# Side-chain requirements for a nanobody against a plasmid stabilization protein

The site considered here, on a plasmid stabilization system protein from Cyclobacteriaceae, poses a mixed chemical problem. Hydrophobic side chains lie among charged ones across helices and a strand, so a binder must cover nonpolar surface while compensating the polar groups it removes from water.

Target: MIFKVKFLPASKGDIDEIFSWYEKQNKIAAKKFLIGLRSKLKYIQKHPLHCQVVYKGIRSILIDKFPYQIHFLVEEDTSLIIVFSITHTSRDPEVWKKRLK

Starting nanobody: EVQLVESGGGLVKPGGSLRLSCAASGRIISPYDLAWFRQAPGKEREFVSAIDFLGSTQYADSVKGRFTISRDNAKNSLYLQMNSLRAEDTAVYYCAANLLIITPGGPPPDAYWGQGTLVTVSS

The two are predicted to dock like this:
Amino acid sequence: MIFKVKFLPASKGDIDEIFSWYEKQNKIAAKKFLIGLRSKLKYIQKHPLHCQVVYKGIRSILIDKFPYQIHFLVEEDTSLIIVFSITHTSRDPEVWKKRLK
Amino acid sequence: EVQLVESGGGLVKPGGSLRLSCAASGRIISPYDLAWFRQAPGKEREFVSAIDFLGSTQYADSVKGRFTISRDNAKNSLYLQMNSLRAEDTAVYYCAANLLIITPGGPPPDAYWGQGTLVTVSS
Repeated sequence: MIFKVKFLPASKGDIDEIFSWYEKQNKIAAKKFLIGLRSKLKYIQKHPLHCQVVYKGIRSILIDKFPYQIHFLVEEDTSLIIVFSITHTSRDPEVWKKRLK
Repeated sequence: EVQLVESGGGLVKPGGSLRLSCAASGRIISPYDLAWFRQAPGKEREFVSAIDFLGSTQYADSVKGRFTISRDNAKNSLYLQMNSLRAEDTAVYYCAANLLIITPGGPPPDAYWGQGTLVTVSS
């Protein structure tokens, strides 16, 4: 079974910021970031419970070759994944934790 | 967020052509997959064409060879060139944008949608 993905508005903003930053530096890196992100989202859709819970049910997975991680919640009853953030691995966790409320 | 506005619909005779445009605002669309769907009166919304963030295209069998999808990321816009129009192409045409792949199987659950533009193919 494949879960459907929804993004919080803030997490869509995260993607825009990261993409724009890479595109200014190196357009190839910007495309590779999007490919890596989509690859991990496809993995999460197939194996939503394989990623470790890191805070109050929120799970985390790293994007290959990029220092960014996806934080998401799994709603099993509705087969739904809610993406809370895509943030740099060195960033203060409070940035995405605030989005729970 | 992303706002999508379609334009270019109208009345055209069979065999004619129209070019639909979809202007996006609020966010850049280069990371998004883009698509056209259509809905005829009394029917379910159906897939017409999609173009992914890398430029790869897909078409419904009913429109292959007649319709051409394209995107212009610099203008934040999506287009549909419709040639050899037929009566069965009459519908409201919607553009859609989504961060995940848009498939022919139906509208994505988290997609942005425009308000639609009417295309009428009639003698």

All structures and binding changes described here are computational predictions, not experimental observations. Numbering is sequential along each chain and follows no antibody scheme. Each mutant is made from and compared with the running best, initially the starting nanobody, and every swap is in the binder.

## The helical face and its edges

In D33E + L54H, the original CDR1 aspartate forms a salt bridge with target R38, and the CDR2 leucine grazes target K31. Predicted binding is greatly reduced, and the mutant cannot be placed reliably. The longer glutamate may fit the salt bridge poorly, but neither swap is isolated.

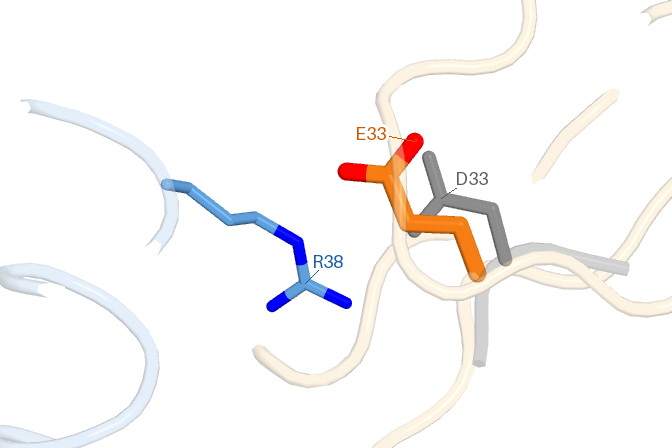
D33E beside target R38, with the old side chain gray, the new one orange and target residues blue. Only one of the repeated predictions is pictured each time, with dashes for its possible hydrogen bonds; some don't hold up in repeat predictions, and the text doesn't count them.

R27Y replaces a CDR1 arginine that lies against target D16 and pairs with its charge. Predicted binding is essentially unchanged, and the swap is not kept. Y27 only brushes D16, but binder Y32 gains a hydrogen bond to it, perhaps offsetting the lost salt bridge.

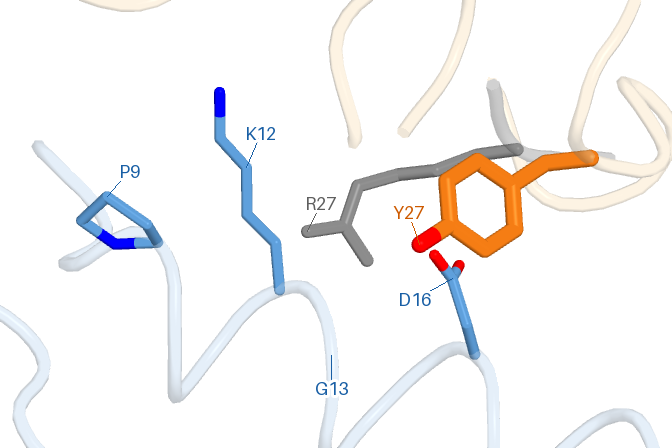
R27Y with target P9, K12, G13 and D16.

S30G + D110Q alters a CDR1 serine resting on target F19 and a CDR3 aspartate that contacts target K6, bonds to the F7 backbone and pairs with K12. The modelled interaction is about as strong as before, so the starting design stays. Q110 keeps K6 and F7 but loses K12, and G30 makes only glancing contacts. The pose shifts, and target R38 exchanges two hydrogen bonds to the binder backbone for a salt bridge with binder D52, which may compensate.

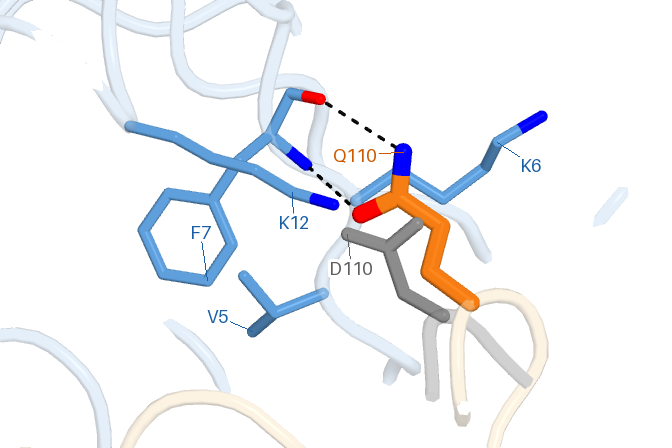
D110Q with target V5, K6, F7 and K12.

R27Y + L100Y again removes the arginine paired with target D16, together with a CDR3 leucine touching target V5, F7 and L41. This mutant is predicted to bind more tightly and becomes the running best. Y100 retains those contacts, reaches target R38, and hydrogen bonds to Q45 and the K42 backbone. Since R27Y alone is neutral, the gain probably comes from Y100, whose ring covers nonpolar surface while presenting a hydroxyl to polar neighbors.

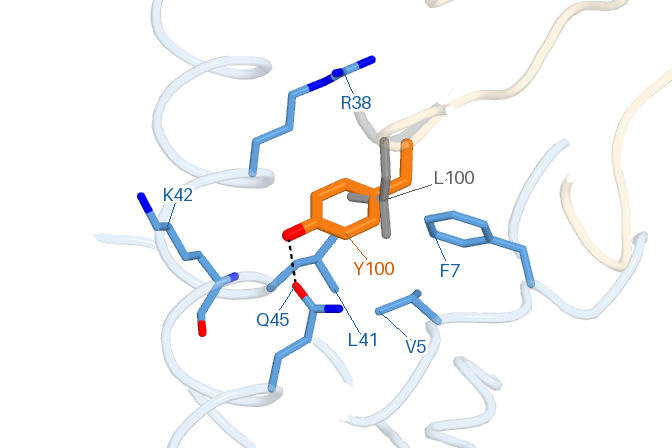
L100Y with target V5, F7, R38, L41, K42 and Q45.

D33T + F53T changes the salt-bridge partner of target R38 and a CDR2 ring lying across target L34, I35 and R38. The modelled interaction gets much weaker, with no dependable pose. Threonine offers neither a charge nor a broad surface, and either loss could be responsible.

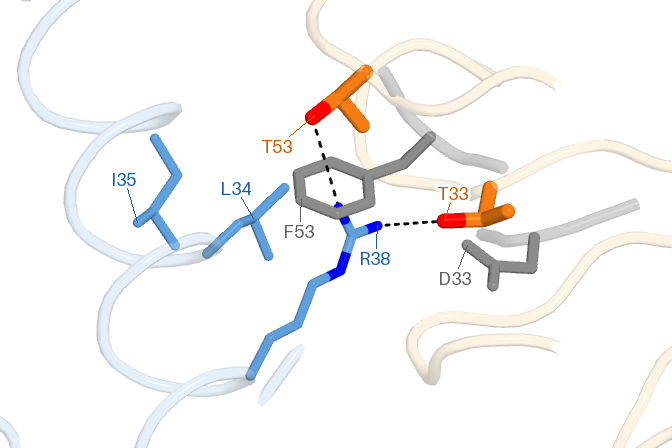
D33T + F53T with target L34, I35 and R38.

## CDR3 and the basic residues

In L99Q + D110F, the original leucine contacts target F7, K12 and I15 and bonds through its backbone to R38, while the aspartate engages K6, F7 and K12. Predicted binding falls sharply, and no trustworthy complex emerges. Putting an amide on nonpolar surface and a hydrophobic ring beside lysines plausibly mismatches both sites.

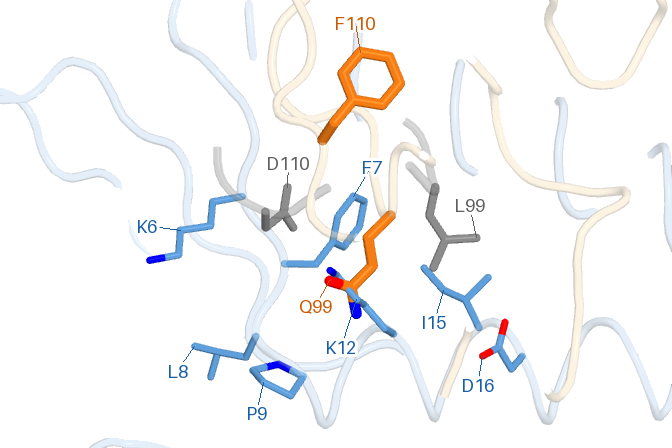
L99Q + D110F laid onto the earlier pose, with target residues including K6, F7, K12 and I15.

I101E replaces a CDR3 isoleucine in marginal contact with target R38. Predicted binding is greatly improved, and the swap joins the running best. E101 forms a salt bridge with target K42, apparently turning an underused position into a charge partner.

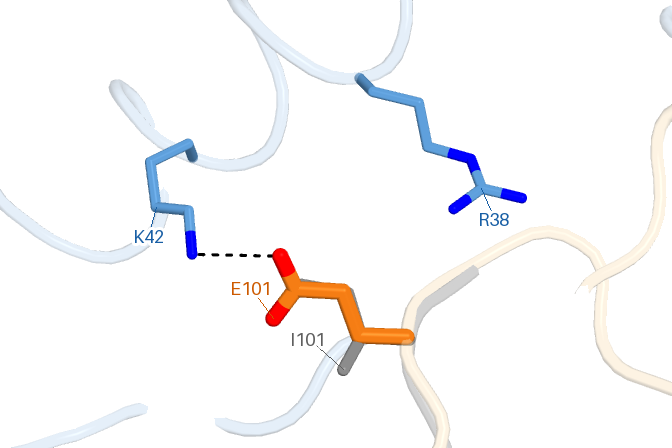
I101E with target R38 and K42.

F53L + P107R exchanges the ring on target L34, I35 and R38, along with a CDR3 proline that skims target K4. The mutant is predicted to bind far more weakly. L53 retains only R38, binder L54 loses target K31, and R107 finds no lasting partner. Reduced helix coverage is a likely cause, although added positive charge near K4 may contribute.

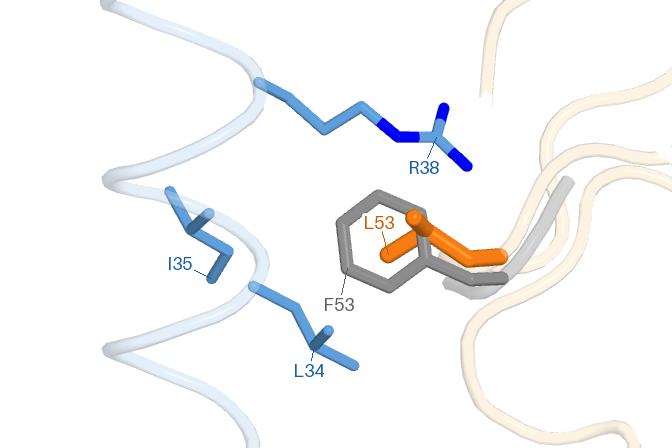
F53L with target L34, I35 and R38.

## Between strand and helix

Y100W + P109A replaces the tyrosine spanning target V5, F7, R38, L41 and Q45, and a CDR3 proline lightly touching target K4, V5 and K6. The modelled interaction gets weaker. W100 occupies much the same site but loses F7 and both hydrogen bonds, while A109 has no persistent contact. The larger ring may fit less well, though the proline swap could also matter.

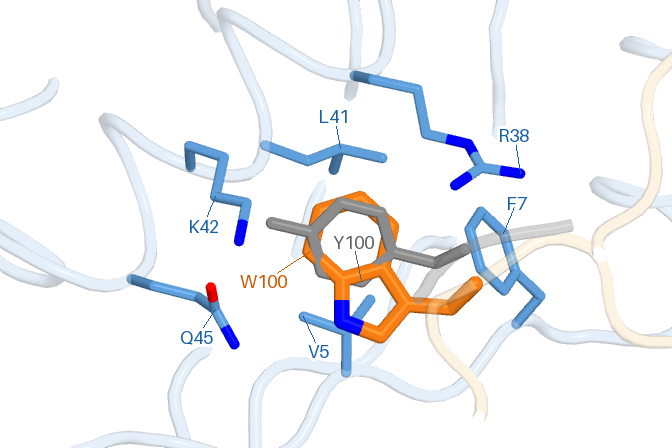
Y100W with target V5, F7, R38, L41, K42 and Q45.

D110Y changes only the aspartate that meets target K6, the F7 backbone and K12. Predicted binding is strongly reduced. The pose moves, leaving Y110 without stable target contact. Because glutamine is tolerated here in an earlier double mutant, charge may not be the whole explanation; bulk and the lost bond to F7 probably count too.

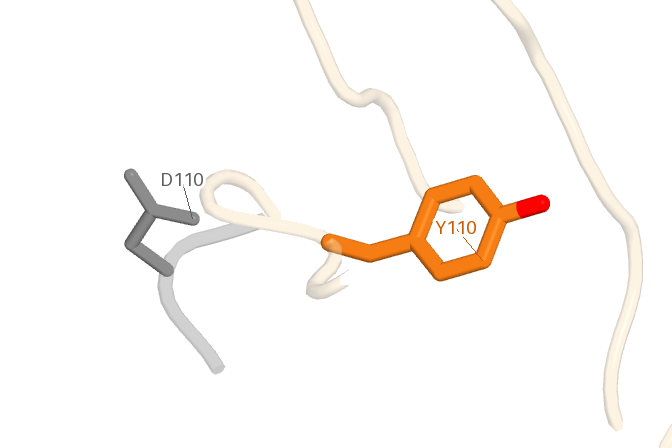
D110Y, with the previous binder laid onto the new pose and no target residues drawn.

L99V + E101D shortens both the leucine on target F7, K12 and I15 and the glutamate paired with target K42. Weaker binding is predicted. V99 preserves the leucine's contacts, whereas D101 loses the salt bridge and merely grazes target K4 and Q45. This suggests that the acid needs glutamate's reach, without excluding a cost from valine.

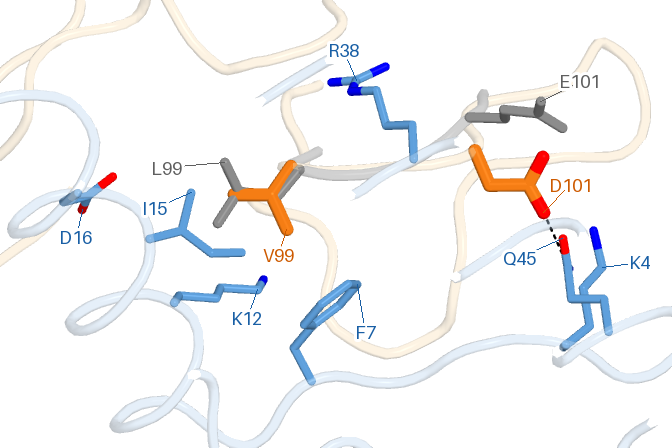
L99V + E101D with target residues including K4, F7, K12, I15 and Q45.

Y100G removes the side chain linking target V5 and F7 on the strand to L41 and Q45 on the helix. Predicted binding is reduced. Glycine scarcely meets target F7 and R38, and binder Y32 loses its bond to target D16. Lost packing and hydrogen bonding probably account for the decline.

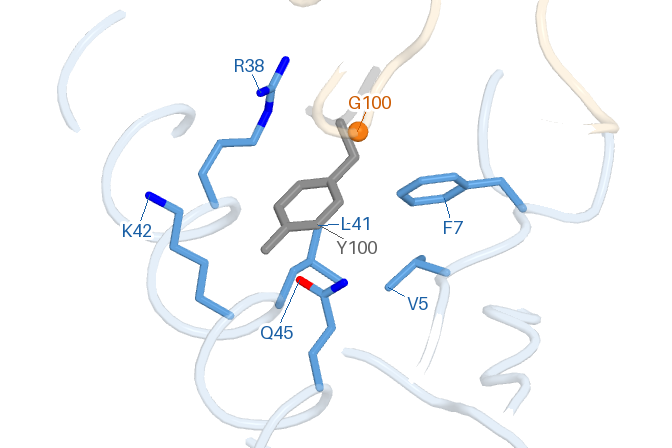
Y100G with target V5, F7, R38, L41, K42 and Q45.

D110E + Y112P alters two binder residues that contact target K12, the aspartate also holding K6 and F7. The modelled interaction becomes far weaker. E110 only brushes target K4 and K6, P112 has no steady partner, and binder Y100 loses part of its hold on the helix. Either the longer acid or proline's constrained backbone may distort CDR3.

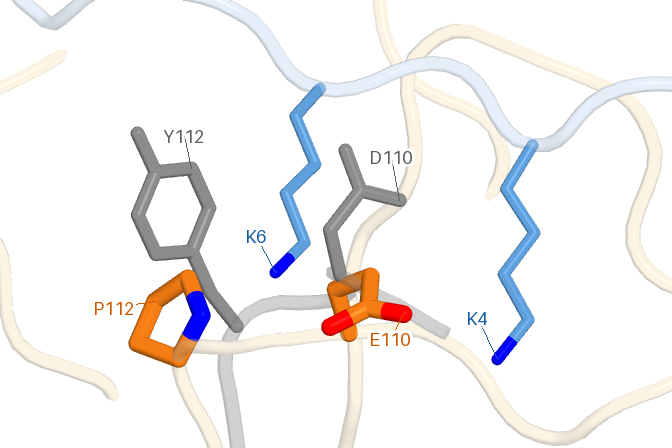
D110E + Y112P with target K4 and K6, the previous binder laid onto the new pose.

L99D + Y100F replaces the leucine against target F7, K12 and I15 and the tyrosine bonded to target Q45 and the K42 backbone. Predicted binding drops steeply. D99 gains a salt bridge with K12 but loses I15, and binder D110 and Y112 stop packing against that lysine. F100 keeps the ring contacts without the tyrosine's hydrogen bonds. The new ion pair seemingly cannot repay these combined losses.

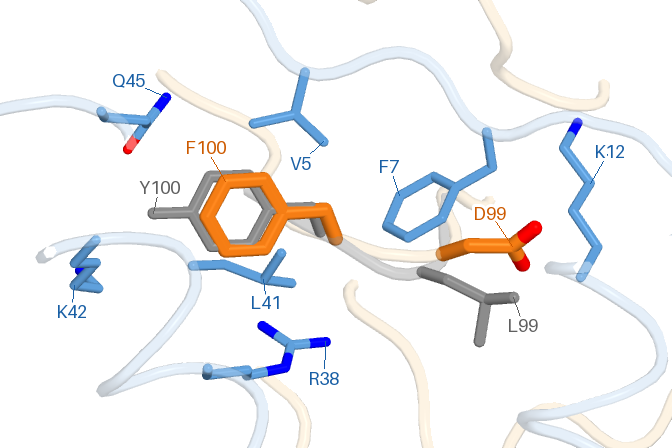
L99D + Y100F with target residues including F7, K12, K42 and Q45.

Y100L + P109V restores leucine in place of the tyrosine between strand and helix, and changes the proline skimming target K4, V5 and K6. The mutant is predicted to bind more weakly. L100 packs only against target V5 and F7, while V109 settles on K4. The missing helix contacts are the likeliest cost.

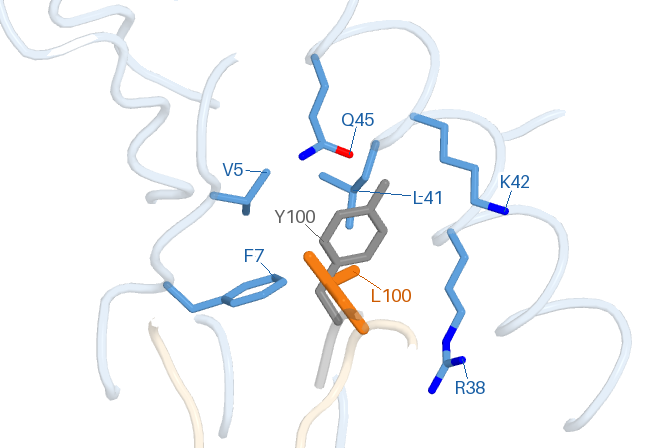
Y100L from the double mutant, with target V5, F7, R38, L41, K42 and Q45.

Y100L alone replaces the same tyrosine, with its bonds to target K42 and Q45. Here predicted binding is greatly reduced. Leucine touches target V5, F7 and L41 but makes neither bond. The comparison suggests that P109V softens the loss in the preceding mutant. The contacts do not explain why leucine fares worse than glycine.

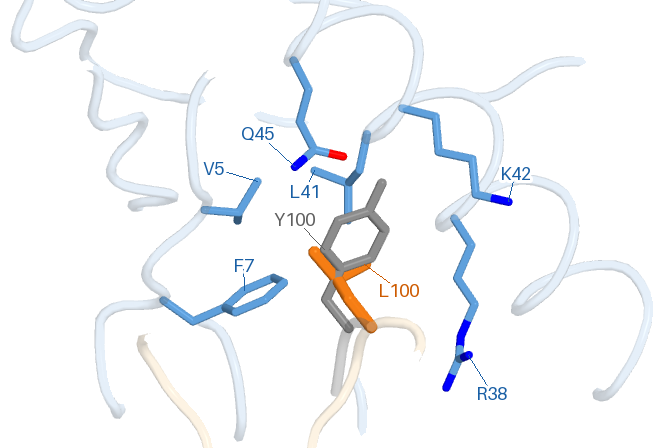
Y100L with target V5, F7, R38, L41, K42 and Q45.

## CDR1 beside target D16 and F19

I28S + Y32F changes an isoleucine loosely touching target F19, S20 and E23, and the tyrosine hydrogen bonded to target D16. The modelled interaction gets stronger, and both swaps are kept. S28 rests against F19 and makes a backbone hydrogen bond with D16, while F32 just grazes target R38. Binder Y27 gains target K12 and G13, and binder P31 gains I15. CDR1 appears to seat more closely, though neither swap can be credited separately.

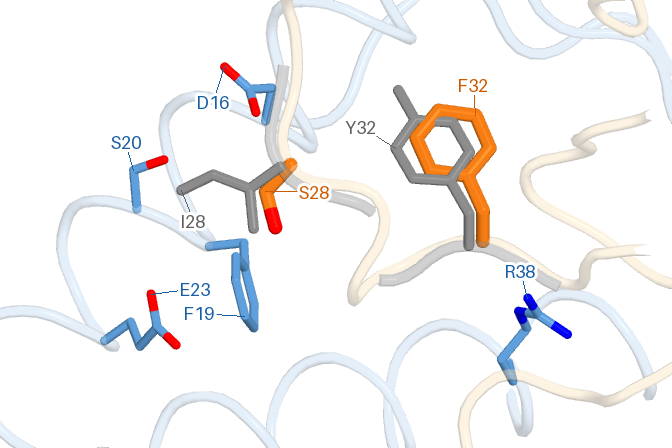
I28S + Y32F with target D16, F19, S20, E23 and R38.

## The interface as a whole

The highest-ranked design carries R27Y + I28S + Y32F + L100Y + I101E and is predicted to bind far more tightly than the starting nanobody.

Final sequence: EVQLVESGGGLVKPGGSLRLSCAASGYSISPFDLAWFRQAPGKEREFVSAIDFLGSTQYADSVKGRFTISRDNAKNSLYLQMNSLRAEDTAVYYCAANLYEITPGGPPPDAYWGQGTLVTVSS

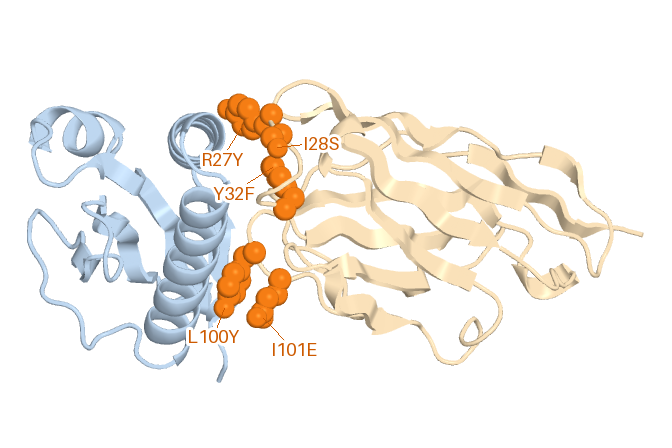
The final complex, with the target pale blue, the binder pale orange and side chains differing from the start as orange spheres.

The predictions favor a CDR3 that combines nonpolar packing with well-placed polar groups. Tyrosine at binder position 100 spans strand and helix and bonds to target Q45, while glutamate at 101 reaches target K42. Leucine at 99 covers target F7 and I15, and aspartate at 110, alongside binder Y112, engages target K12. In the other loops, the favored design keeps D33 paired with target R38 and F53 over target L34 and I35, with CDR1 close against target D16 and F19.

The predictions disfavor leucine or glycine at binder position 100 and a bulky aromatic at 110. Less directly, since the evidence comes from paired swaps, they argue against polar residues at 99, a shorter acid at 101, proline at 112, and replacing D33 or F53.